Recognition of a Proteus fimbrial operon regulator by a helical minibinder

This site on the fimbrial operon regulator from Proteus posed a problem of mixed chemistry. Its helices presented aromatic and aliphatic side chains among charges of both signs, so a binder had to cover nonpolar surface while accommodating polar neighbors. Structures and effects on binding were all computed, and none was measured.

Target sequence: MNIDKNRGSDSLLLRKNIGNFIRESRIRKSLTGAQLGELLDVSQQQISRYENGITSINIETLDMILKLLDADWSEFYRKVLVVDIIKHKLKNSDSFPFYLRV

Starting design, a 94-residue minibinder: SILEELSKSPYSDELLIMVLDYFADALEEFDKSKTAKDMEKSYKKAKRIQKIVEKWAKDHPDDEDLQIAYRLHRAMLKEFKKYYEEVKEEEELQ

Co-folded model of the target and the binder:
């Protein structure tokens, strides 16, 4: 499952936010993109594409990355995924309250 | 309980946001767990939440955010189950 592809036109923003979380987590571990690529068995260029939101990432690959970087799924979920859902509901809640959107 | 009340409630955006927060709490409990017993407890909590979201998703196929939440929770729980079973097997070898 590719997390961002369910967003349609907003998939780029979600992809970039996922990428930013990966980059920040990598820097916290003092790893270069080349070093993370070696651990994941992908090129440095592929790591750059993930981090810049150029390429979609599936959940299995993301799980491996989070484990390699000692990053919490709860932190990713709260900072990236919940934020994305809330922002999307607000964006599509023109003049109607939240509870009337359905 | 809160989860029991939610399971009987009709879907709304506000209830989705509440459920996302409860799911995040279950994830945090799982992330902090060190034994298979503790992982099982948090996994079961997350599974109850997923069952609520599954019911809502079936009733509201046009709600994009709900569909994303359902699919994402399902995929994450599949990965967590694999890890939980791995820890459980390791403990049984000791």
């Amino acid at each position: 499952m590719n997390i961002d592809k369910n967003r349609g036109s907003d998939s780029l923003l979600l992809r970039k936010n996922i990428g930013n979380f990966i980059r920040e987590s990598r820097i916290r571990k003092s790893l270069t993109g080349a070093q993370l690529g070696e651990l994941l068995d992908v090129s440095q260029q592929q790591i750059s594409r993930y981090e810049n939101g150029i390429t979609s990432i599936n959940i299995e690959t993301l799980d491996m990355i989070l484990k390699l970087l000692d990053a919490d799924w709860s932190e990713f979920y709260r900072k990236v995924l919940v934020v994305d859902i809330i922002k999307h509901k607000l964006k599509n809640s023109d003049s109607f309250p939240f509870y009337l959107r359905v | 309980s809160i989860l029991e009340e939610l399971s009987k409630s009709p879907y709304s955006d506000e209830l989705l946001i509440m459920v996302l927060d409860y799911f995040a709490d279950a994830l945090e409990e799982f992330d902090k767990s060190k034994t298979a017993k503790d992982m099982e407890k948090s996994y079961k909590k997350a599974k109850r939440i997923q069952k609520i979201v599954e019911k809502w998703a079936k009733d509201h196929p046009d709600d994009e955010d709900l569909q994303i939440a359902y699919r994402l929770h399902r995929a994450m729980l599949k990965e967590f189950k694999k890890y939980y079973e791995e820890v459980k097997e390791e403990e049984e070898l000791q």

The binder lay against the target mainly through helices 2 and 4. Each variant was made from the working design, the best so far, and compared with it.

The first variant was D63E+F80M. The binder's loop residue D63 had formed a salt bridge with target K89, and its F80 had packed against target W73. The predicted effect on binding was strongly unfavorable. E63 only grazed K89, and M80 held no steady contact. The longer acid may have misplaced its charge, though neither substitution was isolated.

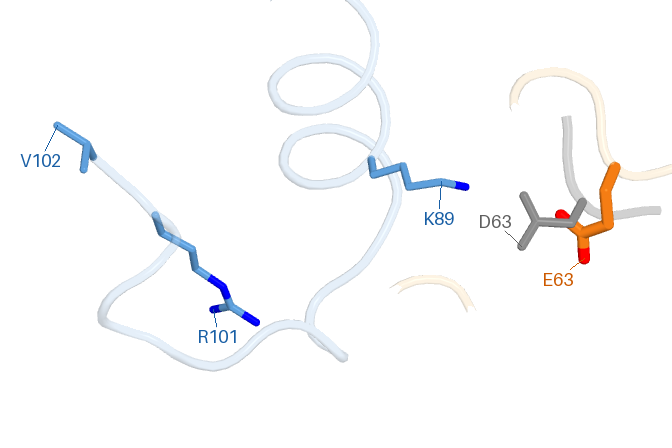
D63E near target K89, with the old side chain in gray, the new one in orange and target residues in blue. Dashes in these pictures mark polar contacts in a single prediction; only those that persist from model to model count as bonds in the text.

In A24I+D63G+A75Y, the alanines had rested against the target, A24 on Y77 and R78 and A75 on I59, while binder D63 had paired with K89. The computed verdict was very unfavorable. No reliable pose emerged, leaving crowding and loss of the salt bridge as conjectures.

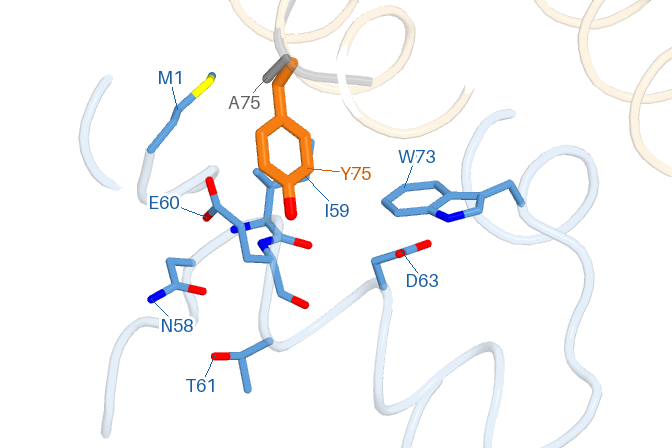
A75Y laid onto the earlier design's pose, near target M1, I59 and W73.

L16M+F23L changed helix 2, where L16 had brushed target I85 and K89 and F23 had lain against target Y77. The pair was predicted to be severely destabilizing for binding. The complex could not be modelled with confidence, so contacts offered no explanation.

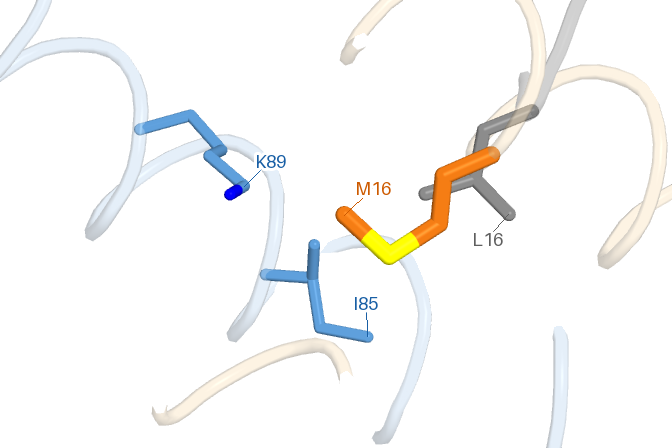
L16M beside target I85 and K89.

D31E+R71H+E79D altered polar positions. Binder D31 had hydrogen-bonded to target S74 and the adjoining backbone, R71 had hydrogen-bonded to target N6, and E79 had sat near the target's acidic E60 and D63. This variant was expected to bind less readily. E31 preserved its contacts, H71 traded the hydrogen bond for packing on target M1, and D79 still faced a like charge. The missing bond may have contributed.

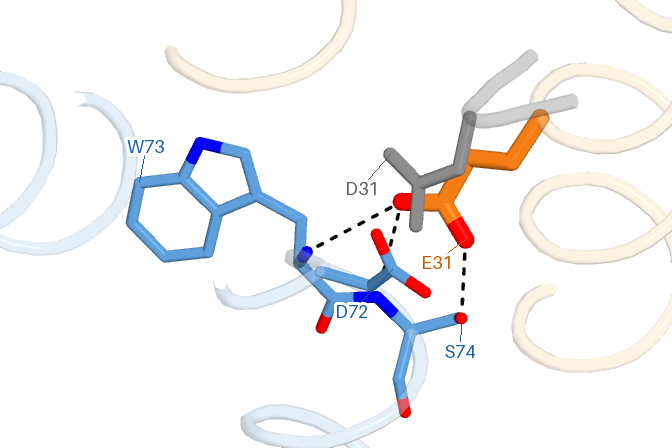
D31E beside target D72, W73 and S74.

In Y11D+M76L+V87K, binder Y11 had skimmed target K89, M76 had spanned target I59, W73 and Y77, and V87 had had no lasting partner. Predicted binding was worse. D11 and K87 made no steady contact, and L76 reached only W73, suggesting that branched leucine covered this patch less well than flexible methionine.

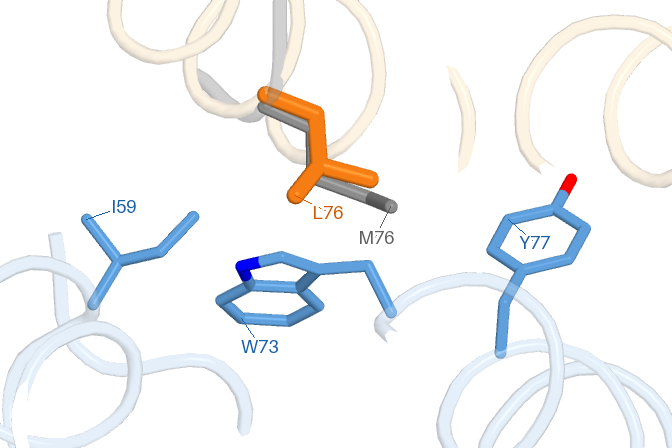
M76L among target I59, W73 and Y77.

E14M+L27V+F80L replaced residues that had packed against the target: E14 on F98, L27 on S74 and Y77, and F80 on W73. The modelled effect was markedly unfavorable. M14 found target P97, Y99 and L100, but V27 lost Y77 and L80 lost W73. Thinner coverage of the aromatic rings was a possible cause.

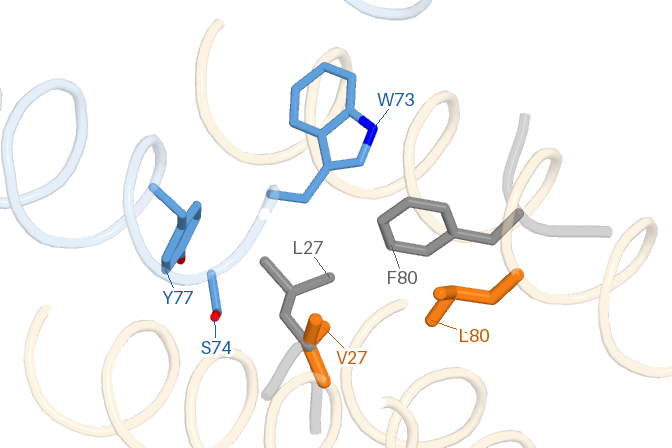
L27V and F80L near target W73, S74 and Y77.

For E14H+A75M, the original side chains had touched target F98 and I59, respectively. The predicted verdict was heavily unfavorable. H14 had no stable partner. M75 touched target M1 and I59, but binder L72 lost M1 and binder M76 lost I59, so the newcomer may simply have displaced its neighbors.

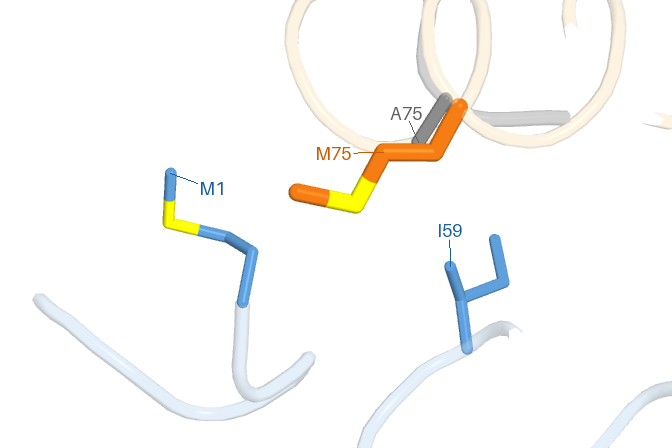
A75M beside target M1 and I59.

F23Y+D65I changed the binder's F23, which had packed on target Y77, and D65, which had formed salt bridges with target R7 and K89 and a hydrogen bond with H88. The change was computed to be highly destabilizing for binding. Y23 retained Y77. I65 still packed against target I85, H88 and K89 but made none of the polar bonds, probably leaving a basic pocket without its counter-charge.

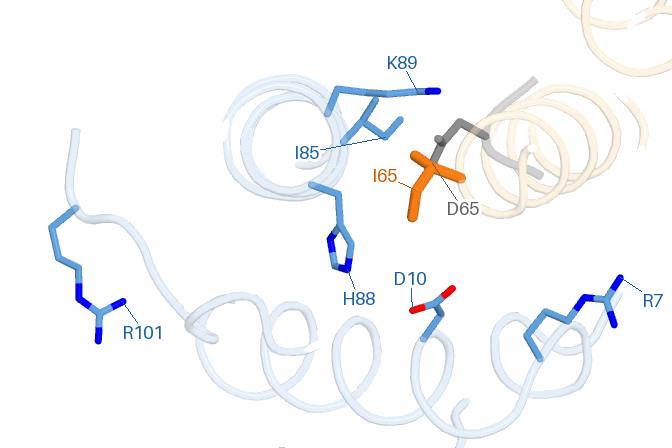
D65I among target R7, I85, H88 and K89.

In I17F+L72V, binder I17 had grazed target I86, and L72 had touched target M1, I3 and L81. The variant was expected to bind about as before. F17 packed on target I86 and K89, while V72 kept only L81. Gain and loss may have cancelled, or both may have mattered little.

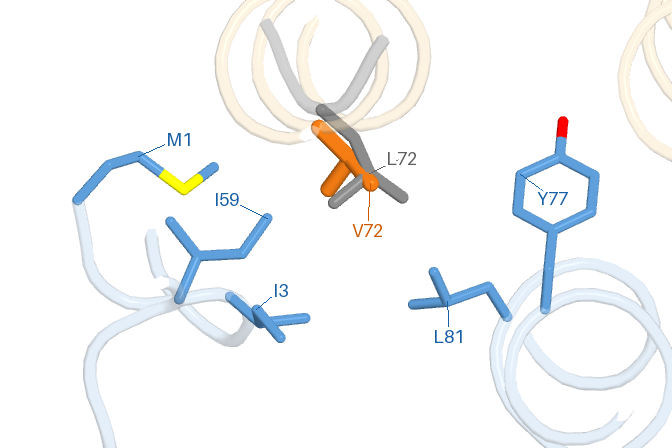
L72V near target M1, I3 and L81.

R71N+E79I revisited helix 4, where R71 had bonded to target N6 and E79 had faced target E60 and D63. Predicted binding was better. N71 kept the hydrogen bond and touched target M1, I79 packed on target I59 and D63, and binder Y83 gained hydrogen bonds to target D63 and K67. Exchanging a repelled acid for a nonpolar group plausibly helped, though it was not tested alone. This became the working design.

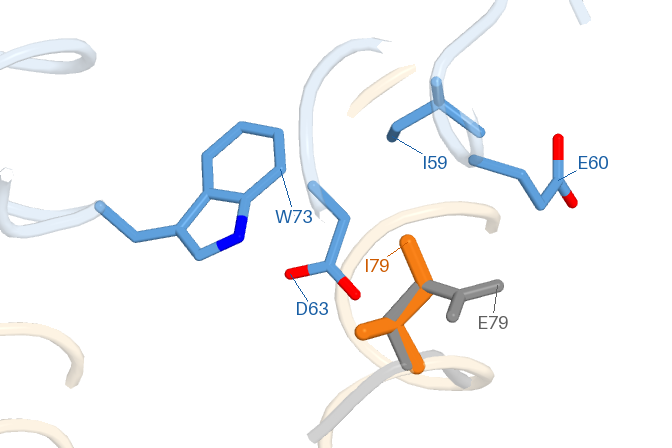
E79I near target I59, E60 and D63.

E14Q+D65N turned acids into amides. Binder E14 had by now only brushed target P97, while D65 still bridged target R7 and K89. The computed effect was unfavorable. Q14 grazed target L100, and N65 kept the hydrogen bond to target H88 but neither salt bridge. Since asparagine nearly matches aspartate in shape, charge appeared to matter here.

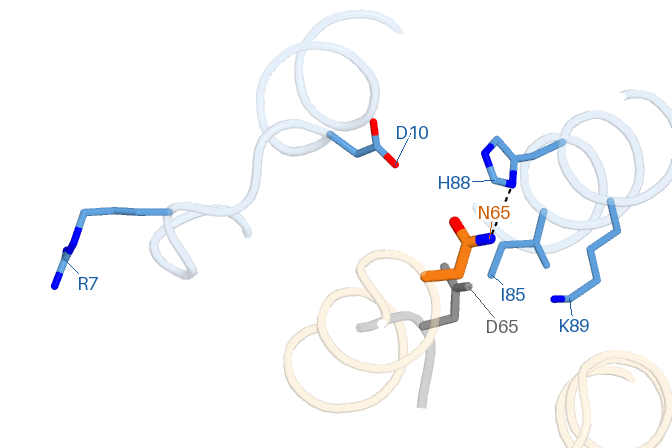
D65N among target R7, H88 and K89.

In I17Q+A75E, binder I17 had packed on target I86 and A75 on target I59. The predicted verdict was neutral. Q17 retained I86, E75 shifted to target M1, and the salt bridge from binder D21 to target R78 disappeared. Both positions seemed to tolerate polar groups, and enlarging position 75 was not always costly.

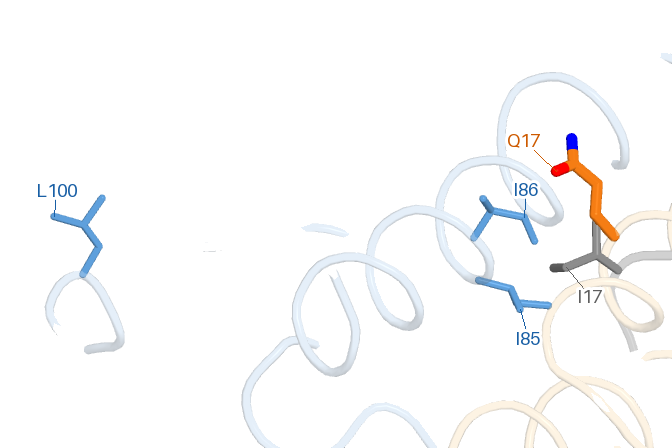
I17Q near target I85, I86 and L100.

S9A+I68L changed binder S9, a loop residue with no steady contact, and I68, which had packed on target N6 and R7. The pair was predicted to stabilize binding. A9 remained uninvolved, while L68 touched target N6 and I85. Leucine's different branching probably fitted better, although an indirect effect of A9 could not be excluded. Both substitutions were carried forward.

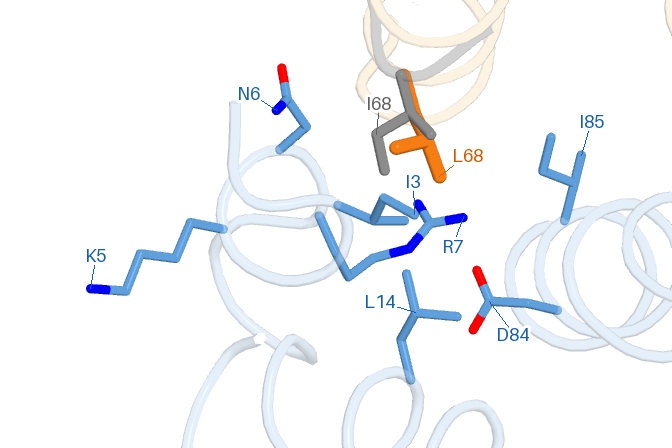
I68L near target N6, R7 and I85.

D65S+H73Y replaced the binder's acid between target R7 and K89 and its histidine, which had packed against and hydrogen-bonded to target Y77. The variant was expected to bind less readily. Y73 preserved both interactions. S65 bonded to the target backbone at I85 and K89 but formed no salt bridges, again implicating the lost charge.

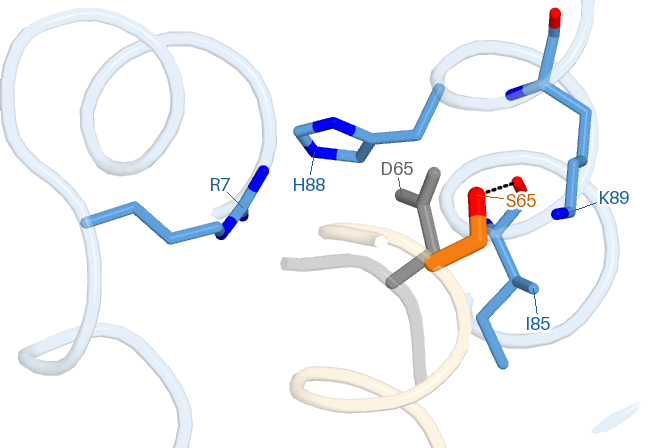
D65S among target R7, I85, H88 and K89.

In L72I+F80M, binder L72 had touched target M1, I3 and L81, and F80 had rested on target W73. The prediction showed essentially no difference. I72 lost M1 and M80 lost W73, while binder L27 gained W73. The ring at position 80 thus looked dispensable here, casting suspicion on D63E in the first variant.

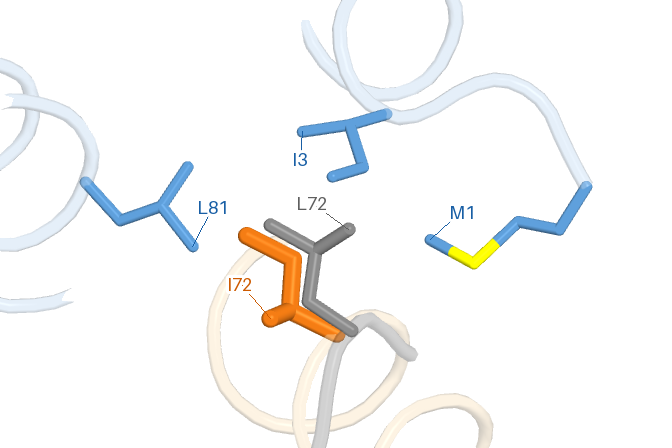
L72I near target M1, I3 and L81.

In D25R+L27M+L72F, binder D25 had paired with target R78, L27 had packed on target S74 and Y77, and L72 on target M1, I3 and L81. The predicted effect was favorable. F72 reached target I3, I59, W73, F76, Y77 and L81, and M27 added W73. R25 now faced the like charge of R78. Broader nonpolar packing probably outweighed that repulsion, but the contributions were not separated. All three substitutions were kept.

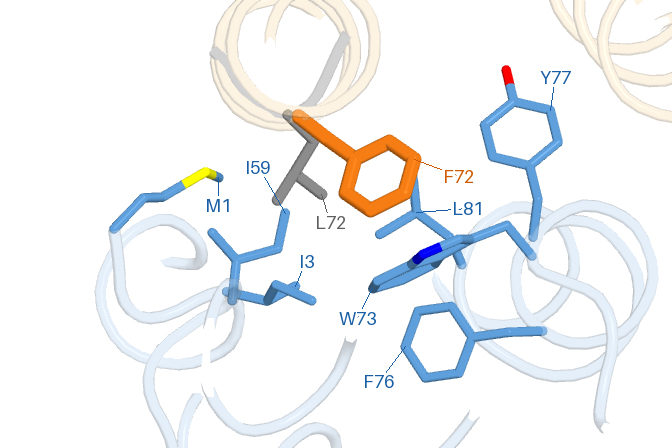
L72F among target I3, I59, W73, F76, Y77 and L81.

The best design overall therefore carried S9A+D25R+L27M+I68L+R71N+L72F+E79I. Its interface was modelled with confidence, and its predicted binding was far better than that of the starting design.

Final design: SILEELSKAPYSDELLIMVLDYFARAMEEFDKSKTAKDMEKSYKKAKRIQKIVEKWAKDHPDDEDLQLAYNFHRAMLKIFKKYYEEVKEEEELQ

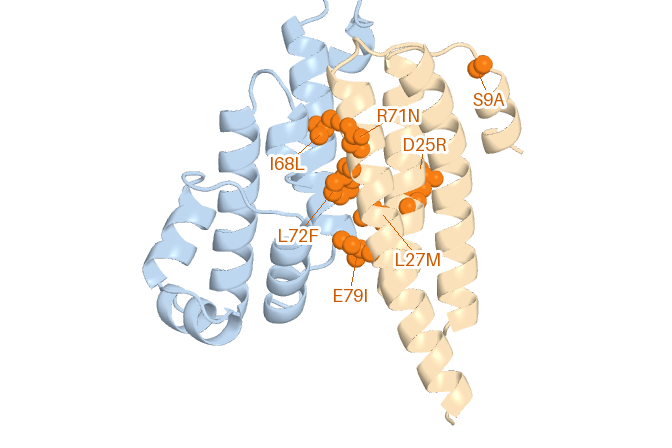
The final complex, with the target in pale blue, the binder in pale orange and side chains that differ from the start as orange spheres.

The predictions favored a nonpolar center with matched charges around it. On the binder, the center was served by an aromatic ring at 72, phenylalanine at 23 and methionines at 27 and 76, gathered around target W73 and Y77. Leucine suited position 68, and isoleucine suited 79, beside target I59. At the edges, the predictions favored aspartate at 65 for target R7, H88 and K89, aspartate at 63 for target K89, and a hydrogen-bonding group at 71 for target N6. Binder D21 and E28 paired with target R78, and D31 bonded to target S74.

Because substitutions always came in groups, the cautions remained inferences. The predictions argued against removing the charge at binder position 65, altering binder D63 or F23, shortening 27, putting tyrosine or methionine at 75, or leaving an acid at 79 opposite the target's own acids.